A minibinder for an Actinomycetes colicin D immunity protein domain

The starting design is a 65-residue helical minibinder that lays its first helix against a colicin D immunity protein domain-containing protein from Actinomycetes. All structures here are predicted, and all effects on binding are computed from them rather than measured.

Target sequence: MNTQKPQDRAWSAPSEVTPGTGVAWQLRFMNDLTNGQMSGPEFARAWLSARRRVLDGNERVRENFERILYDVFYLLDDYVIDPALRGPDDITDEQLVDRVRDCLERLRGLERK

Starting design: MRYTEDDFVFLRLYVKNGGEPVNPDDVTPQNRVALEKLQAFLAASPEKNPRKAVEEFIDYLKANQ

Predicted structure:
């Protein structure tokens, strides 16, 4: 289980993403979070782990797709996974879900009509 | 040594999560070096707020690459 087959071109939209890739997992986890199938801490761990796969595999998405994924990345930079360690200015799980849902809406906007 | 934004986020999250990585598997050879340097920096720093201290350390890394 070494390398993924090289991409012919950068993916422009979620529907173009090859199953089993790091990006495919990131998209799956975003849906699981907003559908209530995954907690905020589980999402943070899984999504960042999938990002490592994306980087190691040199997976490529077009700039507007990449921008959305980068917004999720920096959202998680601000997310404290243990609620007991959060201060009053740290984002809540509900705010995390809301922000990820917004990113999913932006991703859906990349699909051709 | 060239540090990336992913390395900096790793260090911030380590501090924000009480001196623990988000995932044990997120530790790479490069960010382990950065983490060891961070730990030494935090031990010597007069800054009591570790969230502020890690930002000072990151600024130092950026300035020296």
């Amino acid at each position: 289980m070494n390398t993924q087959k090289p991409q012919d071109r950068a993916w422009s939209a979620p529907s173009e993403v090859t199953p089993g890739t790091g990006v495919a997992w990131q998209l799956r986890f975003m849906n699981d979070l907003t559908n209530g199938q995954m907690s905020g801490p589980e999402f943070a761990r899984a999504w960042l782990s999938a990002r490592r796969r994306v980087l190691d595999g040199n997976e490529r998405v077009r700039e507007n797709f990449e921008r959305i994924l980068y917004d999720v990345f920096y959202l998680l930079d601000d997310y404290v996974i243990d609620p007991a360690l959060r201060g009053p200015d740290d984002i809540t799980d509900e705010q995390l879900v809301d922000r990820v849902r917004d990113c999913l809406e932006r991703l859906r906007g990349l699909e051709r009509k | 040594m060239r540090y990336t934004e992913d390395d900096f986020v790793f260090l911030r999250l380590y501090v924000k999560n009480g001196g623990e990585p988000v995932n044990p598997d997120d530790v790479t050879p490069q960010n382990r070096v950065a983490l060891e340097k961070l730990q030494a920096f935090l031990a010597a720093s007069p800054e009591k707020n570790p969230r502020k201290a890690v930002e000072e350390f990151i600024d130092y890394l950026k300035a020296n690459q």

Along binder helix 1, E5 hydrogen-bonds to target Y74, while D6 forms a salt bridge with target R51 and rests on target F73. Binder V9 lies against target F73 and D77, and binder R12 and L13 also meet that aspartate, by a salt bridge and by packing respectively. Binder K16 hydrogen-bonds to the backbone of target D77 and pairs with target D78. Binder N17 leans on target I81 and hydrogen-bonds to its backbone.

In the following loop, binder V22 and N23 sit against target R45, with N23 hydrogen-bonded to its backbone. From helix 3, the binder's own R51 forms a salt bridge with target D90. Mutations always refer to the binder, and each variant is built on the working design, meaning the best so far.

1. With L13Q/P46D, predicted binding suffers badly. Binder L13 gives up its packing on target D77, and the glutamine hydrogen-bonds to the backbone of target L76 instead. Binder position 46, in a loop, has no lasting target contact before or after. The new hydrogen bond may not repay the lost packing, but removing a proline could also unsettle the loop.

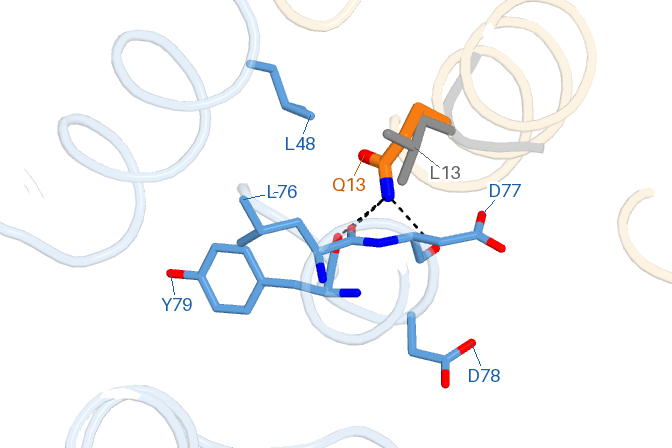
L13Q near target L48, L76, D77, D78 and Y79, with the old side chain gray, the new one orange and target residues blue. Only one of the repeated predictions is pictured each time, with dashes for its possible hydrogen bonds; the discussion ignores those that don't recur across predictions.

2. Benchmarked against the working design, R51L ranks far lower for predicted binding. Leucine cannot replace the salt bridge from binder R51 to target D90, and the binder no longer has a reliable placement. This suggests that the charge pair helps anchor helix 3.

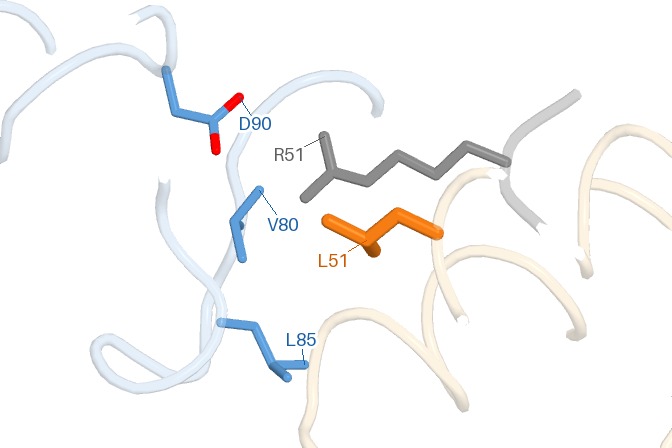
R51L beside target V80, L85 and D90.

3. Once L13Q/P46G is made, the binder is expected to grip more loosely than the working design. Binder Q13 again trades packing on target D77 for a hydrogen bond to the target L76 backbone, and binder G46 makes no stable contact. The loss is smaller than in variant 1, so the residue at 46 appears to matter, although the contacts do not show why.

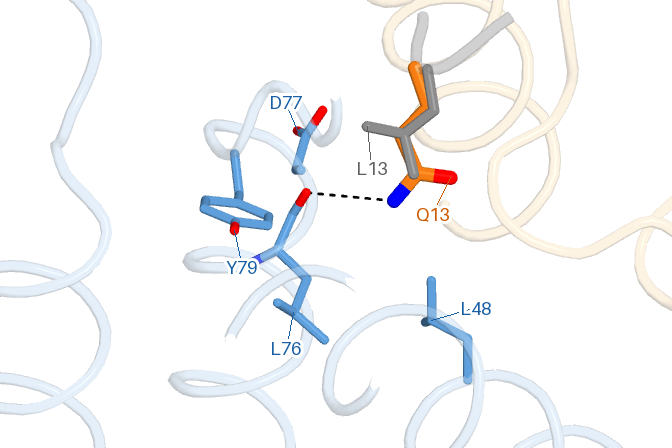
L13Q among target L48, L76, D77 and Y79.

4. On assessment, K16Q/R51M is predicted to underperform the working design by a wide margin. The mutations remove the positive charges that pair with target D78 and D90, and the binding position becomes uncertain. Poorer charge matching is a likely cause, though the share of each mutation is unknown.

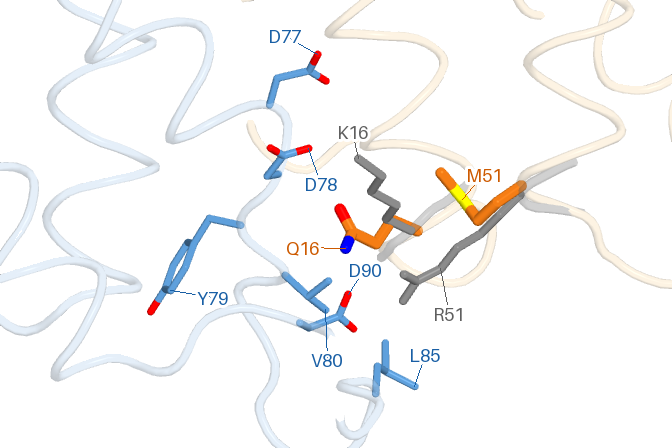
K16Q/R51M laid onto the working design's pose, near target D77, D78, V80 and D90.

5. For R12S/N17S, computed binding falls sharply. Serine is probably too short to stand in for either binder R12, with its salt bridge to target D77, or binder N17, with its hold on target I81. No dependable complex emerges, and the two effects cannot be separated.

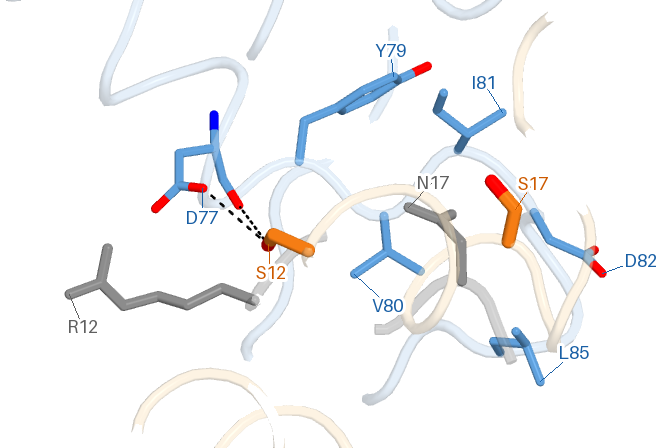
R12S/N17S with target D77, Y79, V80, I81, D82 and L85.

6. Compared with the working design, V22I ranks much lower for modelled binding. Binder V22 rests on target R45, and with isoleucine the binder's placement is in doubt. The mutation adds just one carbon and keeps the hydrophobic character, so this loop site may have little spare room.

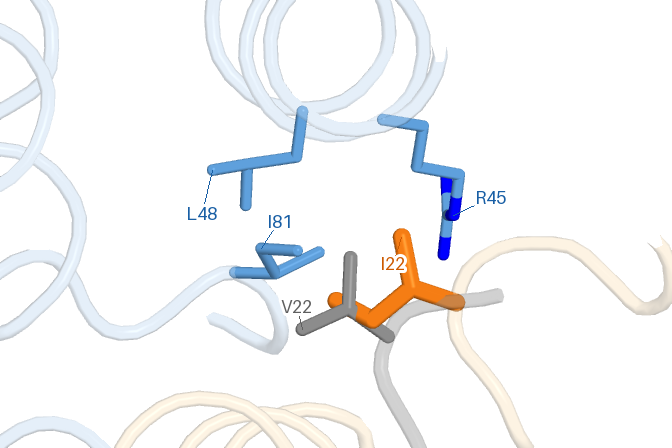
V22I next to target R45, L48 and I81.

7. With D25E in place, the binder is predicted to grip more tightly than the working design. Binder D25 only grazes target R52, while the longer glutamate brushes both target S49 and R52. Extra reach may position the negative charge better near the arginine, though such light contacts are a thin explanation. D25E is carried forward.

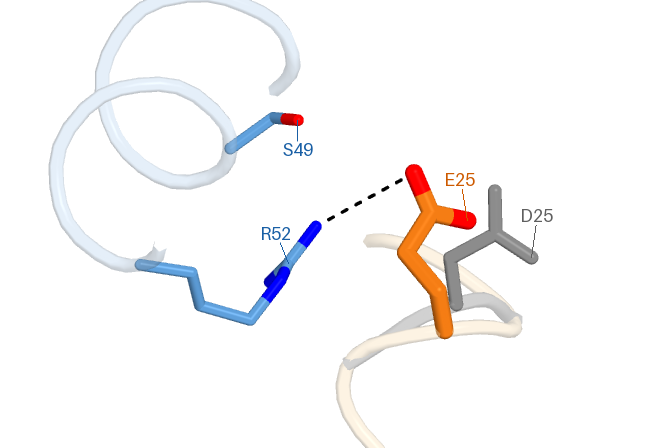
D25E near target S49 and R52.

8. R12N is computed to perform far below the working design. The short, neutral asparagine cannot reproduce the salt bridge from binder R12 to target D77, and the model finds no convincing docking. As a lone mutation, it points to a need for arginine's charge, its reach or both.

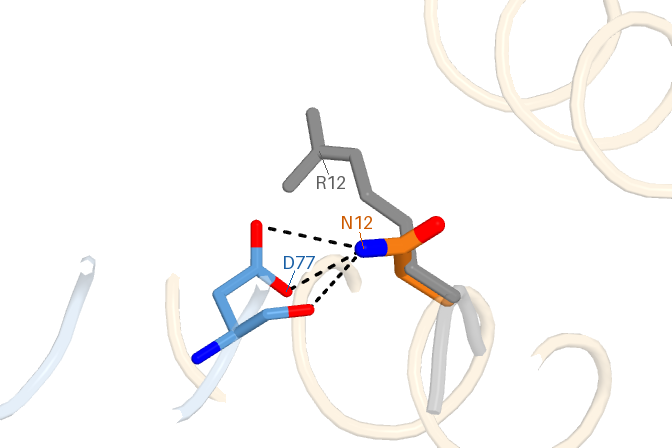
R12N beside target D77.

9. In the case of V9Y/D26H, predicted binding suffers heavily. In the working design, binder V9 fits against target F73 and D77, and binder D26 forms a salt bridge with target R52. The variant has no trustworthy pose. Tyrosine may crowd the helix interface, histidine gives up the negative charge, and either could be responsible.

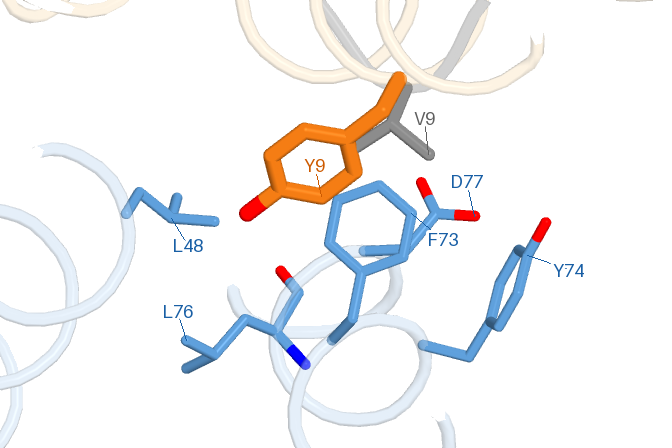
V9Y overlaid on the working design's pose, with target L48, F73, Y74, L76 and D77.

10. Set against the working design, K16R ranks far lower for predicted binding. Binder K16 reaches both the backbone of target D77 and the carboxylate of target D78. Arginine keeps the charge, yet the complex becomes poorly defined, perhaps because its broad, flat tip cannot fit where lysine's compact amine does.

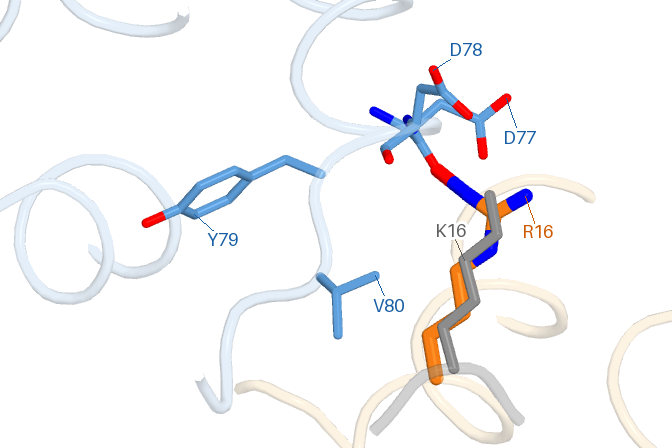
K16R alongside target D77, D78, Y79 and V80.

11. After L13R, the binder is expected to hold the target much more loosely than the working design does. Binder L13 presses against target D77, and the arginine variant cannot be placed with confidence. A positive charge might seem suited to this acidic patch, but the site appears to prefer compact nonpolar packing, which would also fit both L13Q variants.

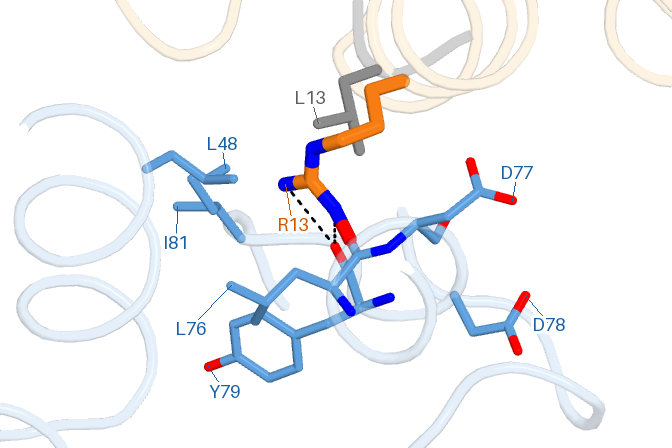
L13R among target L48, L76, D77, D78, Y79 and I81.

12. When assessed, N17Y falls well short of the working design in predicted binding. Binder N17 hydrogen-bonds to the backbone of target I81, and with tyrosine the binding mode is unresolved. A large ring probably cannot offer a polar group at the short distance that the amide does.

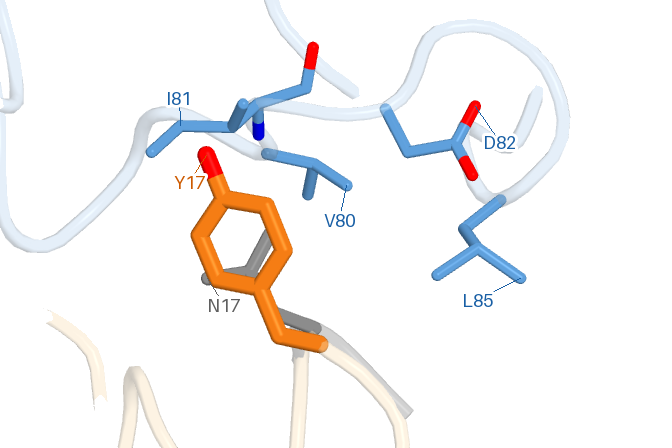
N17Y laid onto the working design's pose, near target V80, I81, D82 and L85.

13. As for R12K/N23F, modelled binding drops steeply. Lysine keeps the charge with which binder R12 meets target D77 but shortens its reach. Phenylalanine lacks the amide of binder N23, the residue hydrogen-bonded to the target R45 backbone. The pose is unreliable, and the pairing leaves open whether lysine alone would be tolerated.

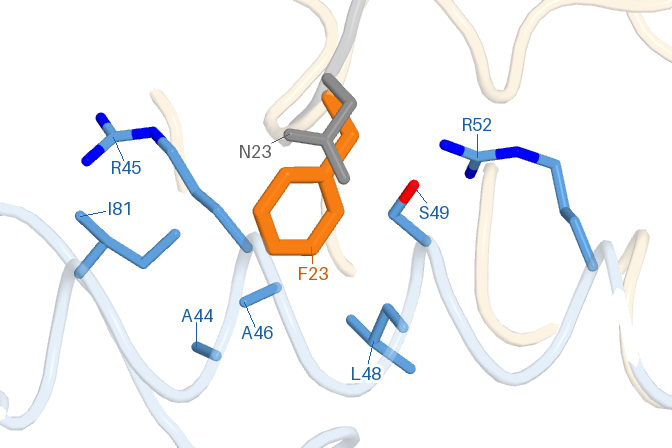
N23F superposed on the working design's pose, with target R45, L48, S49 and R52.

14. Benchmarked against the working design, N23M ranks far lower for computed binding. Binder N23 both lies against target R45 and hydrogen-bonds to its backbone, whereas the methionine variant settles into no clear position. A longer, nonpolar side chain seems a poor substitute, which may also bear on variant 13.

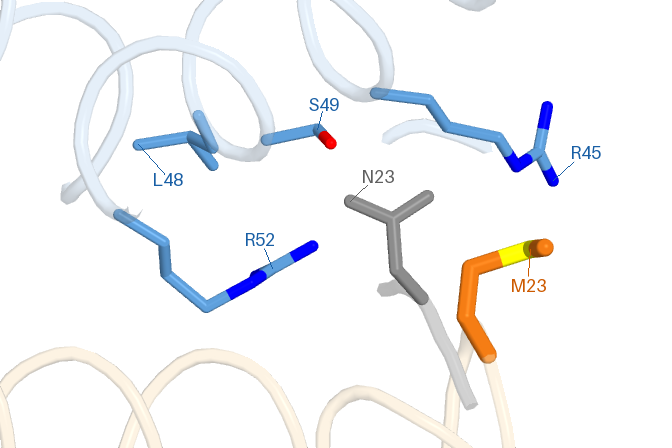
N23M laid onto the working design's pose, beside target R45, L48, S49 and R52.

15. Once Q30I is made, the binder is expected to grip more tightly than the working design. This position in binder helix 2 makes no persistent target contact as either residue, so the contacts do not explain the gain. An effect on the binder's own fold is possible. Q30I joins D25E in the working design.

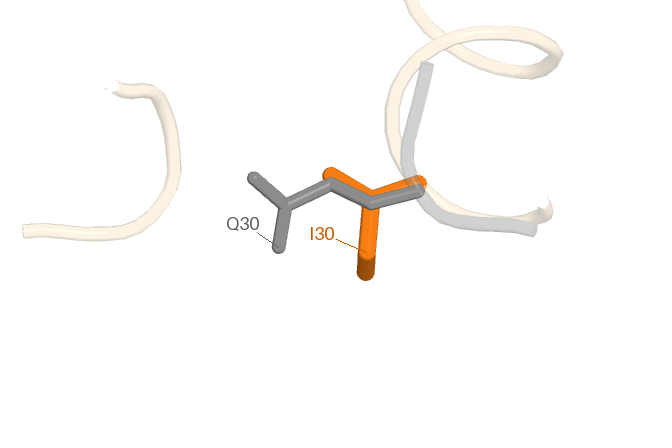
Q30I, with no target residue close enough to be drawn.

16. G18I is predicted to underperform the working design severely. Binder G18 only skims target L85, while isoleucine packs against it, so the added hydrophobic contact does not account for the result. Glycine can adopt backbone angles that a branched residue resists, and the loop just after helix 1 may depend on that freedom.

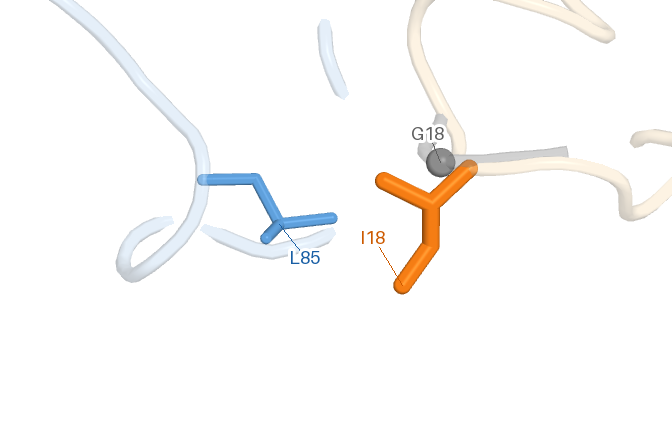
G18I next to target L85.

17. With R12E, predicted binding deteriorates greatly. The mutation puts a negative charge where binder R12 pairs with target D77, and the binder loses its well-defined placement. Repulsion is plausible, but neutral asparagine also fares badly here, so losing the salt bridge may be enough.

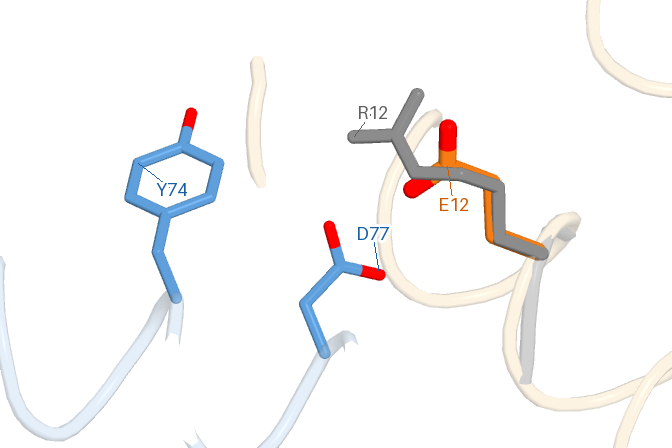
R12E overlaid on the working design's pose, near target Y74 and D77.

18. Compared with the working design, N31Q/Q39K ranks higher for predicted binding. Binder N31 has no regular target contact, while glutamine just reaches target R52. Binder position 39 stays out of steady contact. Elsewhere, binder D26 gains a hydrogen bond to target S49 and packing against target S49 and R52. A better seated loop may explain the gain, though neither mutation can take sole credit. Both are carried forward.

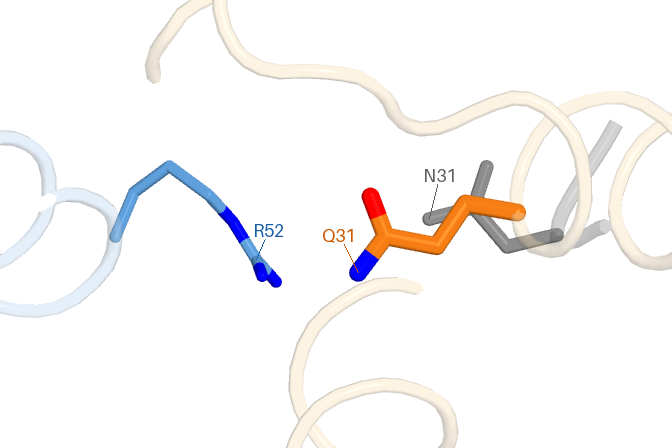
N31Q near target R52.

19. With Q31Y/R51K in place, the binder is expected to grip far more loosely than the working design. Binder Y31 loses the light contact with target R52, while binder K51 keeps the salt bridge to target D90. Packing also shifts elsewhere. Binder D6 moves from target L55 onto target R51, binder F10 meets target L48, and binder N17 settles against target I81, while binder V22 leaves target R45 and I81. The release of V22 may outweigh the new contacts, but it cannot be assigned to either mutation.

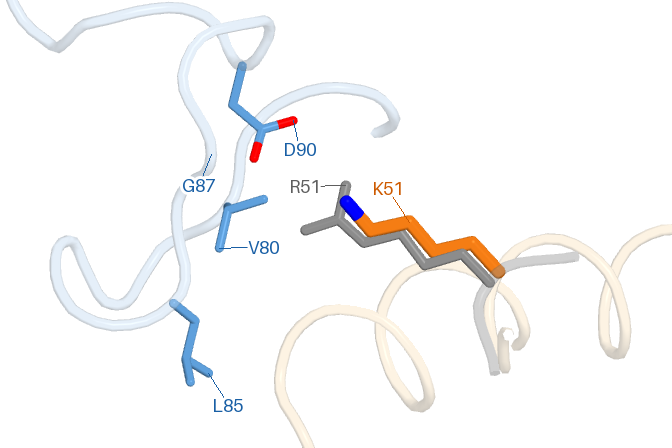
R51K with target V80, L85, G87 and D90.

The best design overall is variant 18, which carries D25E/Q30I/N31Q/Q39K. It ranks far above the starting design for predicted binding, and its interface is modelled with confidence.

Final design: MRYTEDDFVFLRLYVKNGGEPVNPEDVTPIQRVALEKLKAFLAASPEKNPRKAVEEFIDYLKANQ

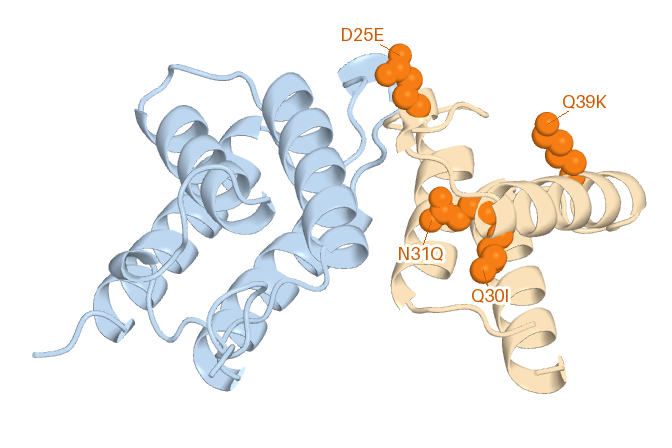
The whole final complex, with the target pale blue, the binder pale orange and the side chains that differ from the start as orange spheres.

The predictions favor a binder that meets the target's acidic residues with positive side chains of particular shapes: arginine at 12 for target D77, lysine at 16 for target D78 and arginine at 51 for target D90. Lysine at 12 or 51 appears only in double mutants, both much poorer, so its own effect is unsettled. Around these charges, the favored design keeps modestly sized nonpolar residues, with binder V9 on target F73 and D77, binder L13 on target D77 and binder V22 on target R45 and I81. Small amides at binder 17 and 23 suit the backbone of target I81 and R45. Binder E5 and D6 supply polar contacts to target Y74 and R51, although no variant tests them.

The predicted gains come from the edge of the interface and from helix 2. They leave acidic binder residues at 25 and 26 near target S49 and R52, and include changes with no direct contact. The predictions argue against removing or reversing the anchoring charges, enlarging the close-fitting side chains, or putting a bulky branched residue in place of binder G18. Within the main interface, even mutations as conservative as K16R and V22I are strongly disfavored.